Minibinder variants against an HMA domain-containing protein from Actinomycetes

Target sequence: MPLLTVQLPPGATLNDALRALHLTPSDVDTGYGLVAVDPTRGTYALRVDEPVAERVAAAAGVTVFADPRIEQANGDSCG

Starting binder: SLLDELRRAFANDGVPISEEALRKIRDIVLGAKSPSEVAEKSLAVFKREYGDSEELRKAHLQAVLLAITYYIAKKKRNQ

This is the structural model for those sequences.
């Protein structure tokens, strides 16, 4: 599930982000939720389905990042 | 170890990071109480290590999102 950053006003909630992008809770990883990455700059992060990321990639203030490949490598491989 | 896992994750995404910065990210992930705390502290680390310029902002965000995603994944694994 790709990640994206979105520009939102200070104090934004997950619902605010969903409205701004025209998404529903089923389109995002609610376990990840809305993360305040740089709230002084209004930058928040979501983890979304790949088709959703493609749909919103052209929106102003949205930047899409590839999903890090941590969970597959983080099985019982080291440690 | 957590440090080895983070080093591999950053390498897999092609995100350059010094060993000093990597150790700081490890400490943040271990001590943070929320994903937003990880984001805030990690962004400060990258700005201090590499400079606070708009040219580097996307690279900083990519690295911060990796740290957040790792934190959430480790938290789920330990629950």
């Amino acid at each position: 599930m790709p990640l994206l950053t979105v520009q939102l006003p200070p104090g934004a909630t997950l619902n605010d982000a969903l409205r701004a992008l025209h998404l529903t809770p089923s389109d995002v990883d609610t376990g990840y939720g809305l993360v305040a990455v740089d709230p002084t700059r209004g930058t928040y992060a979501l983890r979304v389905d790949e088709p959703v990321a493609e749909r919103v990639a052209a929106a102003a203030g949205v930047t899409v990042f590839a999903d890090p490949r941590i969970e597959q490598a983080n099985g019982d491989s080291c440690g | 170890s957590l440090l080895d896992e983070l080093r591999r994750a950053f390498a897999n995404d092609g995100v350059p990071i010094s060993e000093e910065a990597l150790r700081k990210i490890r400490d943040i992930v271990l001590g943070a109480k929320s994903p937003s705390e990880v984001a805030e502290k990690s962004l400060a680390v990258f700005k201090r290590e590499y400079g606070d310029s708009e040219e580097l902002r996307k690279a900083h965000l990519q690295a911060v999102l990796l740290a957040i995603t790792y934190y959430i994944a480790k938290k789920k694994r330990n629950q």

All structures and outcomes below were computed predictions, and no binding was measured.

Candidate 1. Applied to the starting binder, the first template, Leu65 to His was predicted to be highly detrimental to binding. In helix 4, the leucine had rested against target Leu3 and Phe65. Histidine kept Leu3, reached target Pro68 and hydrogen-bonded to the target's Ala66 backbone, but left Phe65, and the binder shifted. A polar ring probably suited this hydrophobic patch poorly.

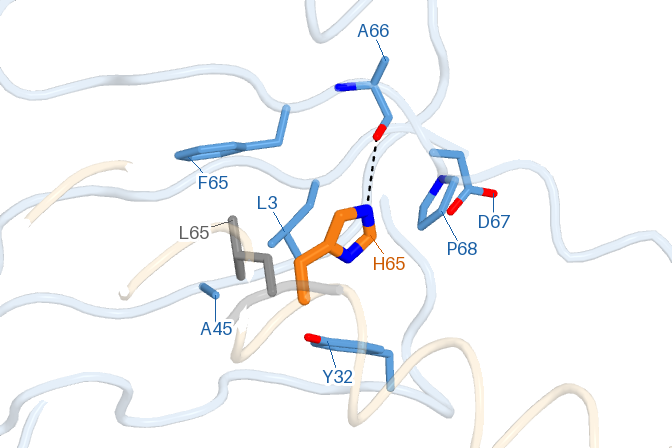
Binder Leu65 (gray) to His (orange), with target residues including Leu3, Phe65, Ala66 and Pro68 in blue. In every panel, a dashed line is a polar contact in that particular model; the text counts only contacts that most of the models share.

Candidate 2. The binder with Thr69 to Ser was a predicted hit comparable to the template. This helix 4 position retained target Pro68 and added Ile70, while binder Asp13 came away from Pro68. The threonine methyl seemed dispensable, but the template stayed unchanged.

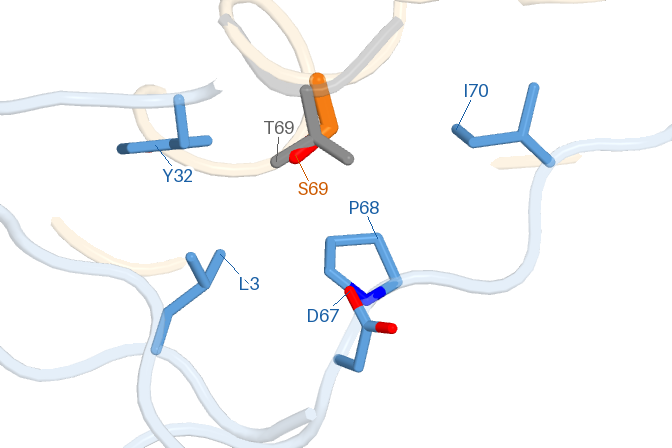
Binder Thr69 to Ser, with target Tyr32, Pro68 and Ile70.

Candidate 3. The computed outcome of Lys76 to Asn was no real change in binding. Late in helix 4, the lysine had only grazed target Asp29, and asparagine found no lasting partner. There was apparently little to lose, and the replacement was not kept.

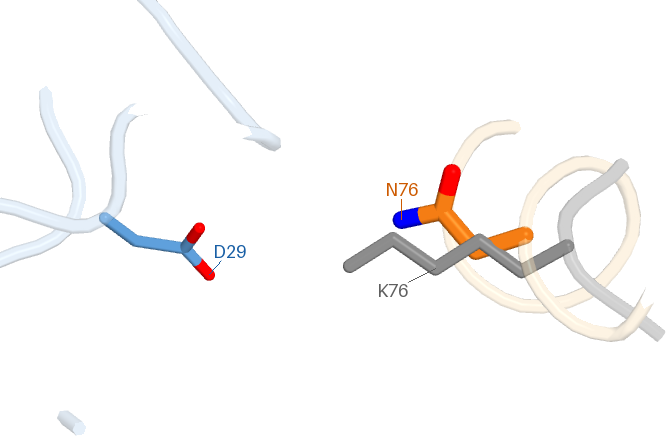
Binder Lys76 to Asn, with target Asp29.

Candidate 4. With Arg57 to Tyr, the modelled binder appeared to hold the target about as tightly. The helix 4 arginine had formed a salt bridge with target Asp38 and a hydrogen bond to Thr43, while lying against the target's like-charged Arg41. Tyrosine hydrogen-bonded to Asp38 and Thr43 and still touched Arg41, so relief of repulsion may have offset the lost salt bridge. The template retained arginine.

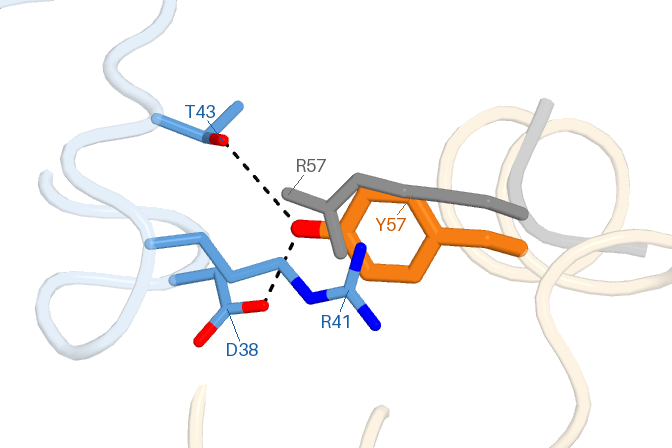
Binder Arg57 to Tyr, with target Asp38, Arg41 and Thr43.

Candidate 5. Lys74 to His was logged as likely on par with the template in predicted affinity. Neither side chain at this helix 4 position engaged the target consistently, which probably explained the indifference. The replacement was set aside.

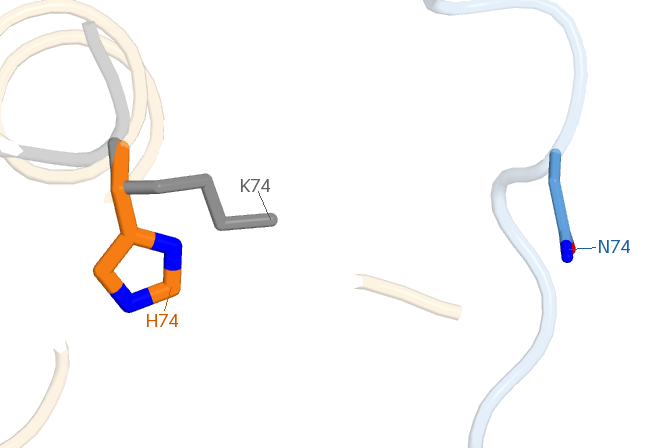
Binder Lys74 to His, with target Asn74.

Candidate 6. Next came Arg57 to Ser with Leu66 to His, which together tended to worsen predicted binding. In helix 4, serine gave up the arginine's contacts with target Asp38, Arg41 and Thr43, while histidine kept target Pro68 but lost Ile70. Binder Leu61 also left target Thr43. Serine was probably too short to stand in as tyrosine had, though the two effects could not be separated. Neither was kept.

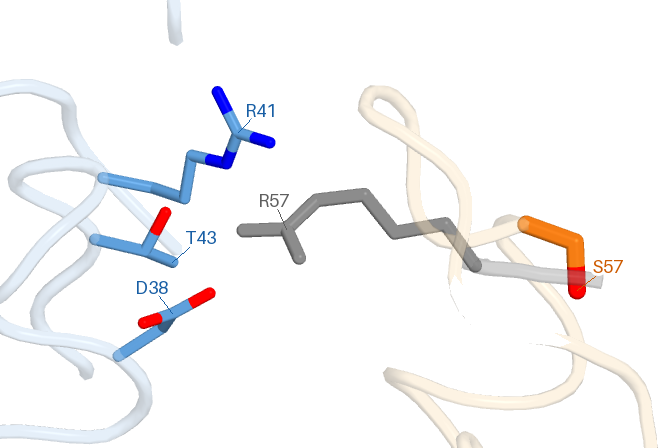
Binder Arg57 to Ser, with target Asp38, Arg41 and Thr43.

Candidate 7. Applied to the template, Ala39 to Phe was predicted to harm binding severely. The helix 3 alanine had sat against target Val37. Phenylalanine also reached target Asp38, but the binder moved, separating its Leu43 from Asp38 and its Ile68 from target Tyr32. The ring seemed too bulky for the space and was dropped.

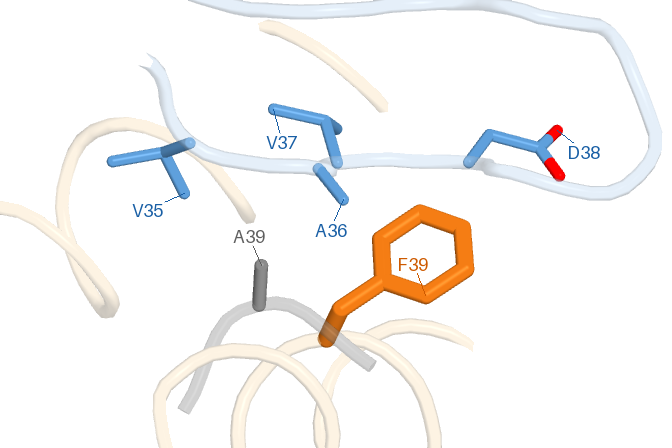
Binder Ala39 to Phe, with target Val35, Ala36, Val37 and Asp38.

Candidate 8. The binder with Ser36 to Asp was computed to be a similar hit to the template. Aspartate preserved the hydrogen bond from this helix 3 position to the target's Ala36 backbone, suggesting that either small polar residue could serve. Serine remained in place.

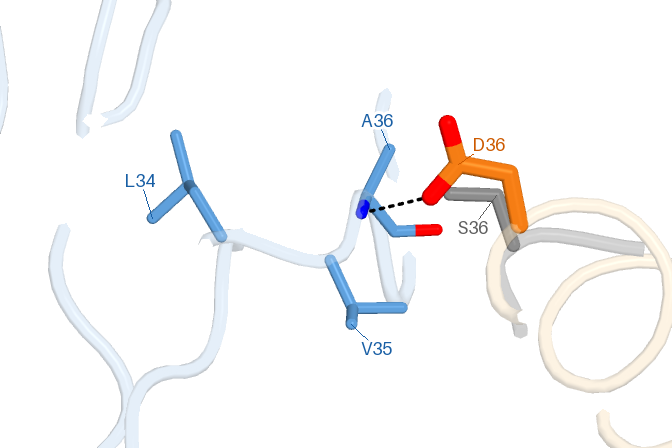
Binder Ser36 to Asp, with target Leu34, Val35 and Ala36.

Candidate 9. The predicted outcome of Asp13 to Ile with Glu40 to Ser was essentially unchanged binding. In helix 1, isoleucine lost the aspartate's contact with target Pro68. In helix 3, serine merely brushed target Val37, as glutamate had. Neither original side chain appeared essential, and the template stood.

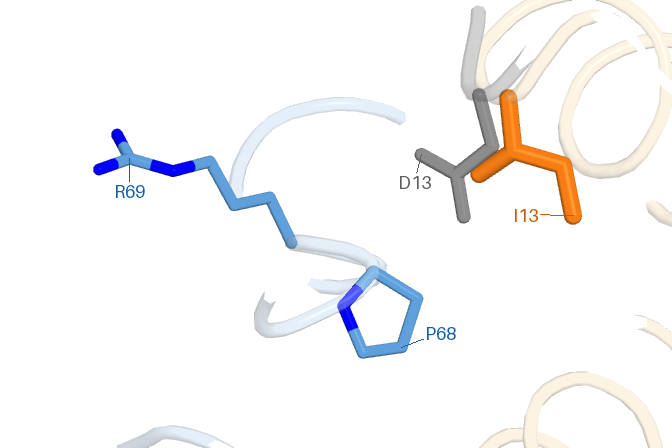
Binder Asp13 to Ile, with target Pro68 and Arg69.

Candidate 10. With Glu40 to Gln and Ile68 to Val, the modelled binder appeared to bind more tightly. Where glutamate had skimmed target Val37, glutamine settled against Val37 and Pro39 and hydrogen-bonded to the Ala36 backbone. In helix 4, valine maintained the contacts with target Tyr32 and Val35. A neutral amide, able to donate hydrogen bonds, plausibly suited the target strand, but neither replacement was tested alone. Both entered the template.

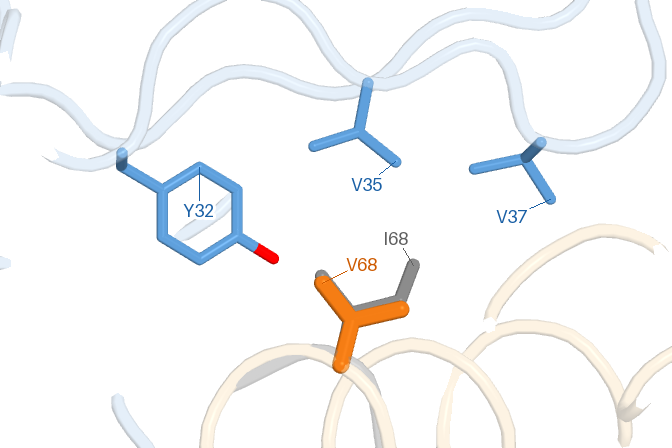
Binder Ile68 to Val, with target Tyr32, Val35 and Val37.

Candidate 11. Ser36 to Trp with Leu43 to Glu was logged as likely much looser than the template in predicted binding. Both helix 3 positions disengaged, the first from target Ala36 and the second from target Asp38, and binder Gln40 lost its backbone hydrogen bond. Tryptophan's bulk, or repulsion between glutamate and Asp38, could have been responsible. New helix 4 contacts did not compensate, and the pair was discarded.

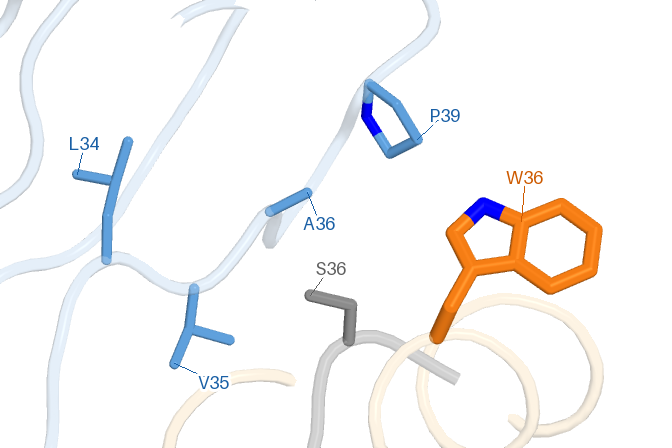
Binder Ser36 to Trp, with target Leu34, Val35, Ala36 and Pro39.

Candidate 12. Next was Leu66 to Ile, which tended to improve predicted binding. Leucine had touched target Pro68 and Ile70, whereas isoleucine touched only Pro68, so the local contacts did not explain the gain. Binder Asn12 in helix 1 acquired a hydrogen bond to the target's Arg69 backbone, perhaps through a small adjustment of that loop. This candidate became the template.

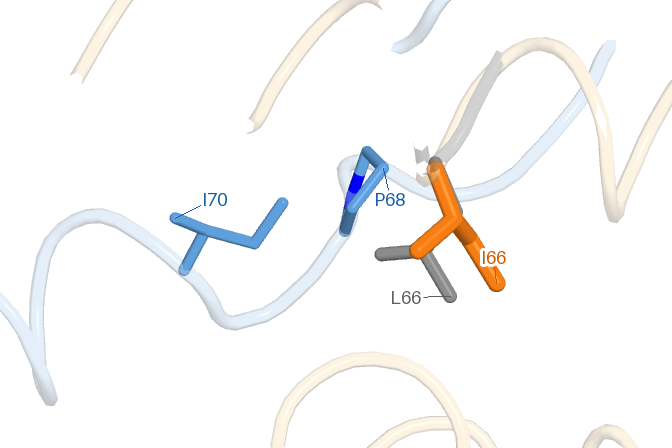
Binder Leu66 to Ile, with target Pro68 and Ile70.

Candidate 13. Applied to this template, Leu65 to Glu was predicted to be strongly detrimental to binding. Like histidine, glutamate kept target Leu3 but exchanged Phe65 for Pro68. Binder Asn12 and Ile66 also lost their target contacts. Placing a charge in the hydrophobic patch was probably costly, and leucine stayed.

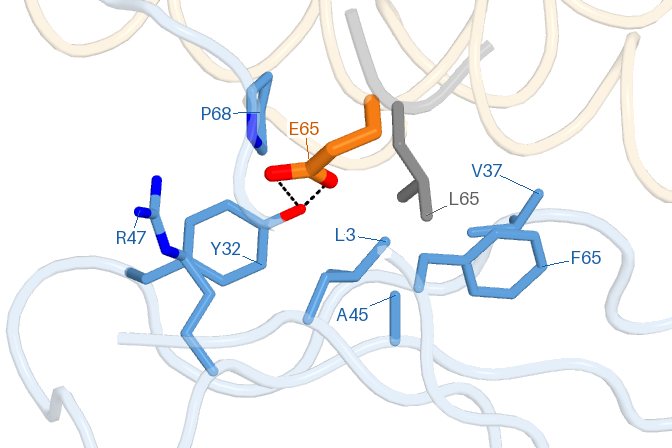
Binder Leu65 to Glu, with target Leu3, Phe65 and Pro68.

Candidate 14. The binder with Asn12 to Phe and Val68 to Glu was a far weaker predicted hit than the template. Asparagine had bonded to the target's Arg69 backbone, and valine had lain against target Tyr32 and Val35. The variant could not be placed reliably, leaving its contacts unknown. A lost hydrogen bond or a charge on a nonpolar surface might have contributed. Neither replacement went forward.

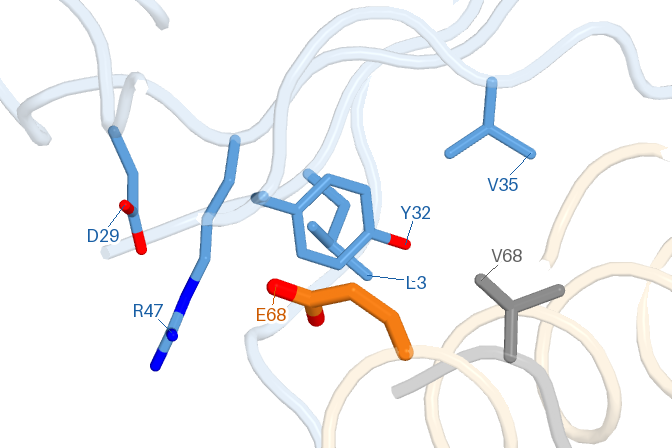
Binder Val68 to Glu, overlaid on the template's pose, with target Leu3, Tyr32 and Val35.

Candidate 15. The computed outcome of Gln62 to Val was a large loss of binding. The helix 4 glutamine had leaned on target Phe65, and with valine no trustworthy arrangement of the complex emerged. A short, branched side chain may have missed the ring or strained the helix, but no contacts could confirm this. Glutamine was retained.

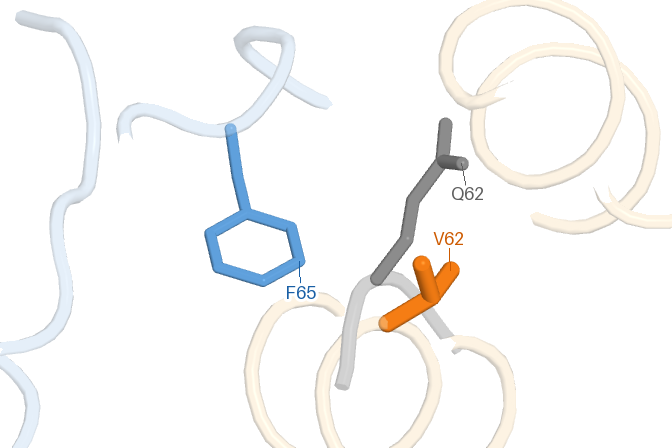
Binder Gln62 to Val, with target Phe65.

Candidate 16. With Asp13 to Gly, the binder was expected to bind about as tightly. In this template, aspartate had touched target Pro68 and hydrogen-bonded to the Arg69 backbone, while glycine hardly reached Pro68. New contacts from binder Thr69 to target Tyr32 and binder Ala73 to target Glu71 may have compensated. The template was unchanged.

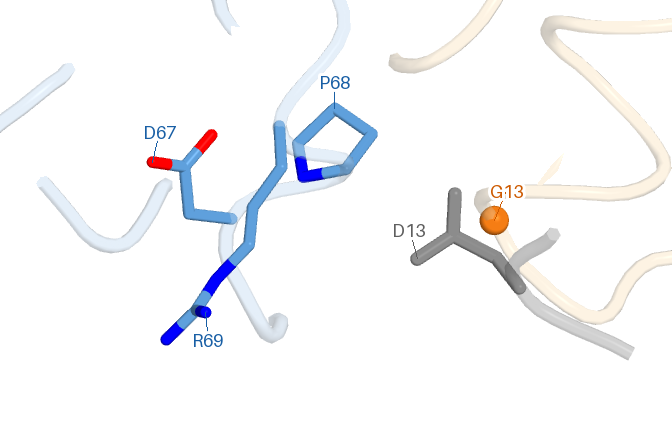
Binder Asp13 to Gly, with target Asp67, Pro68 and Arg69.

Candidate 17. Leu61 to Ala was logged with a prediction of much looser binding than the template. From helix 4, leucine had spanned target Thr43 and Phe65, whereas alanine only grazed target Thr5, Val37 and Phe65. Binder Asp13 and Gln40 lost contacts too. The truncation probably left a gap over the target's strands and was not adopted.

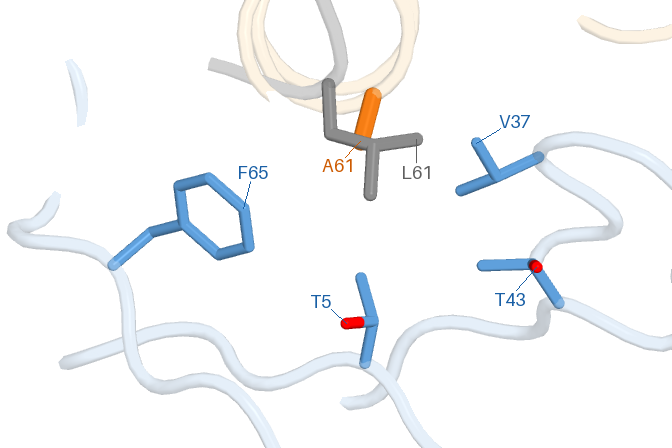
Binder Leu61 to Ala, with target Thr5, Val37, Thr43 and Phe65.

Candidate 18. Thr69 to Ser came up again, and on this template it tended to improve predicted binding. Threonine had by now hydrogen-bonded to target Tyr32 and touched Pro68 and Ile70. Serine kept the latter two without the hydrogen bond, and binder Arg77 reached target Gln72. The smaller residue may have let helix 4 settle differently, although its neutrality in candidate 2 suggested that any benefit depended on the intervening replacements. It was carried forward.

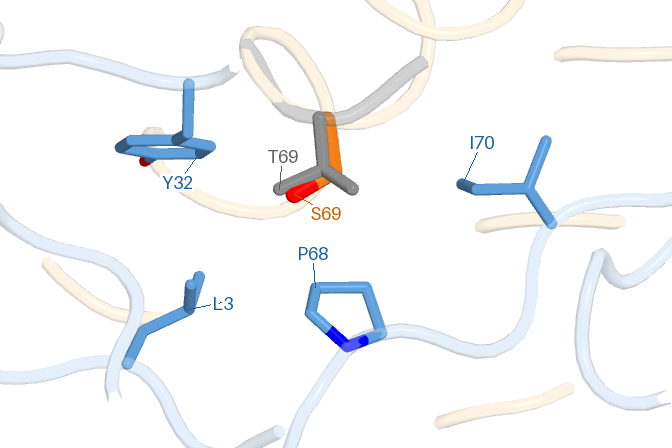
Binder Thr69 to Ser, with target Leu3, Tyr32, Pro68 and Ile70.

Candidate 18 was the best overall and ranked far above the start in predicted binding. It combined Glu40 to Gln, Leu66 to Ile, Ile68 to Val and Thr69 to Ser.

Final binder: SLLDELRRAFANDGVPISEEALRKIRDIVLGAKSPSEVAQKSLAVFKREYGDSEELRKAHLQAVLIAVSYYIAKKKRNQ

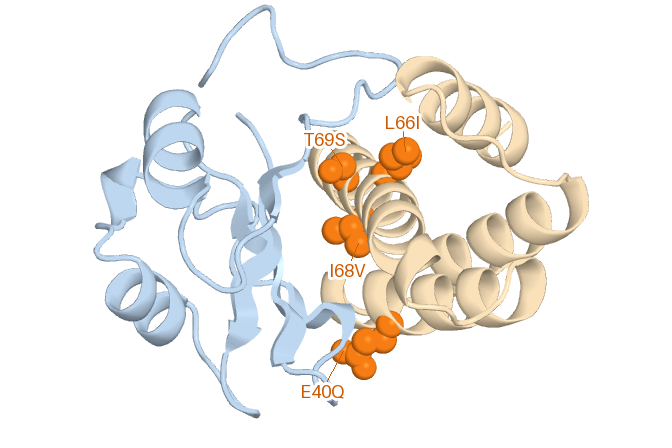
The final complex, with the target pale blue, the binder pale orange and side chains differing from the start as orange spheres.

The predictions favored a binder whose helix 4 covered the target's hydrophobic strand surface. Binder Leu61, Gln62 and Leu65 surrounded target Phe65, and every replacement tried there was very costly. Further along, the favored combination placed nonpolar Ile66 and small Ser69 against the target's Pro68 loop, and Val68 against target Tyr32 and Val35. Binder position 57 accepted arginine or tyrosine, both long enough to bond with target Asp38 and Thr43.

On binder helix 3, the predictions favored a small polar residue at 36, alanine at 39 and, alongside Val68, glutamine at 40 reaching the target backbone. Binder positions 13, 74 and 76 tolerated the replacements tried. The changes to avoid were polar or charged residues at binder position 65, shorter side chains at 61 or 62, and bulk at 39. Also disfavored, though tested only in pairs, were binder Trp36 with Glu43, Ser57 with His66, and Phe12 with Glu68.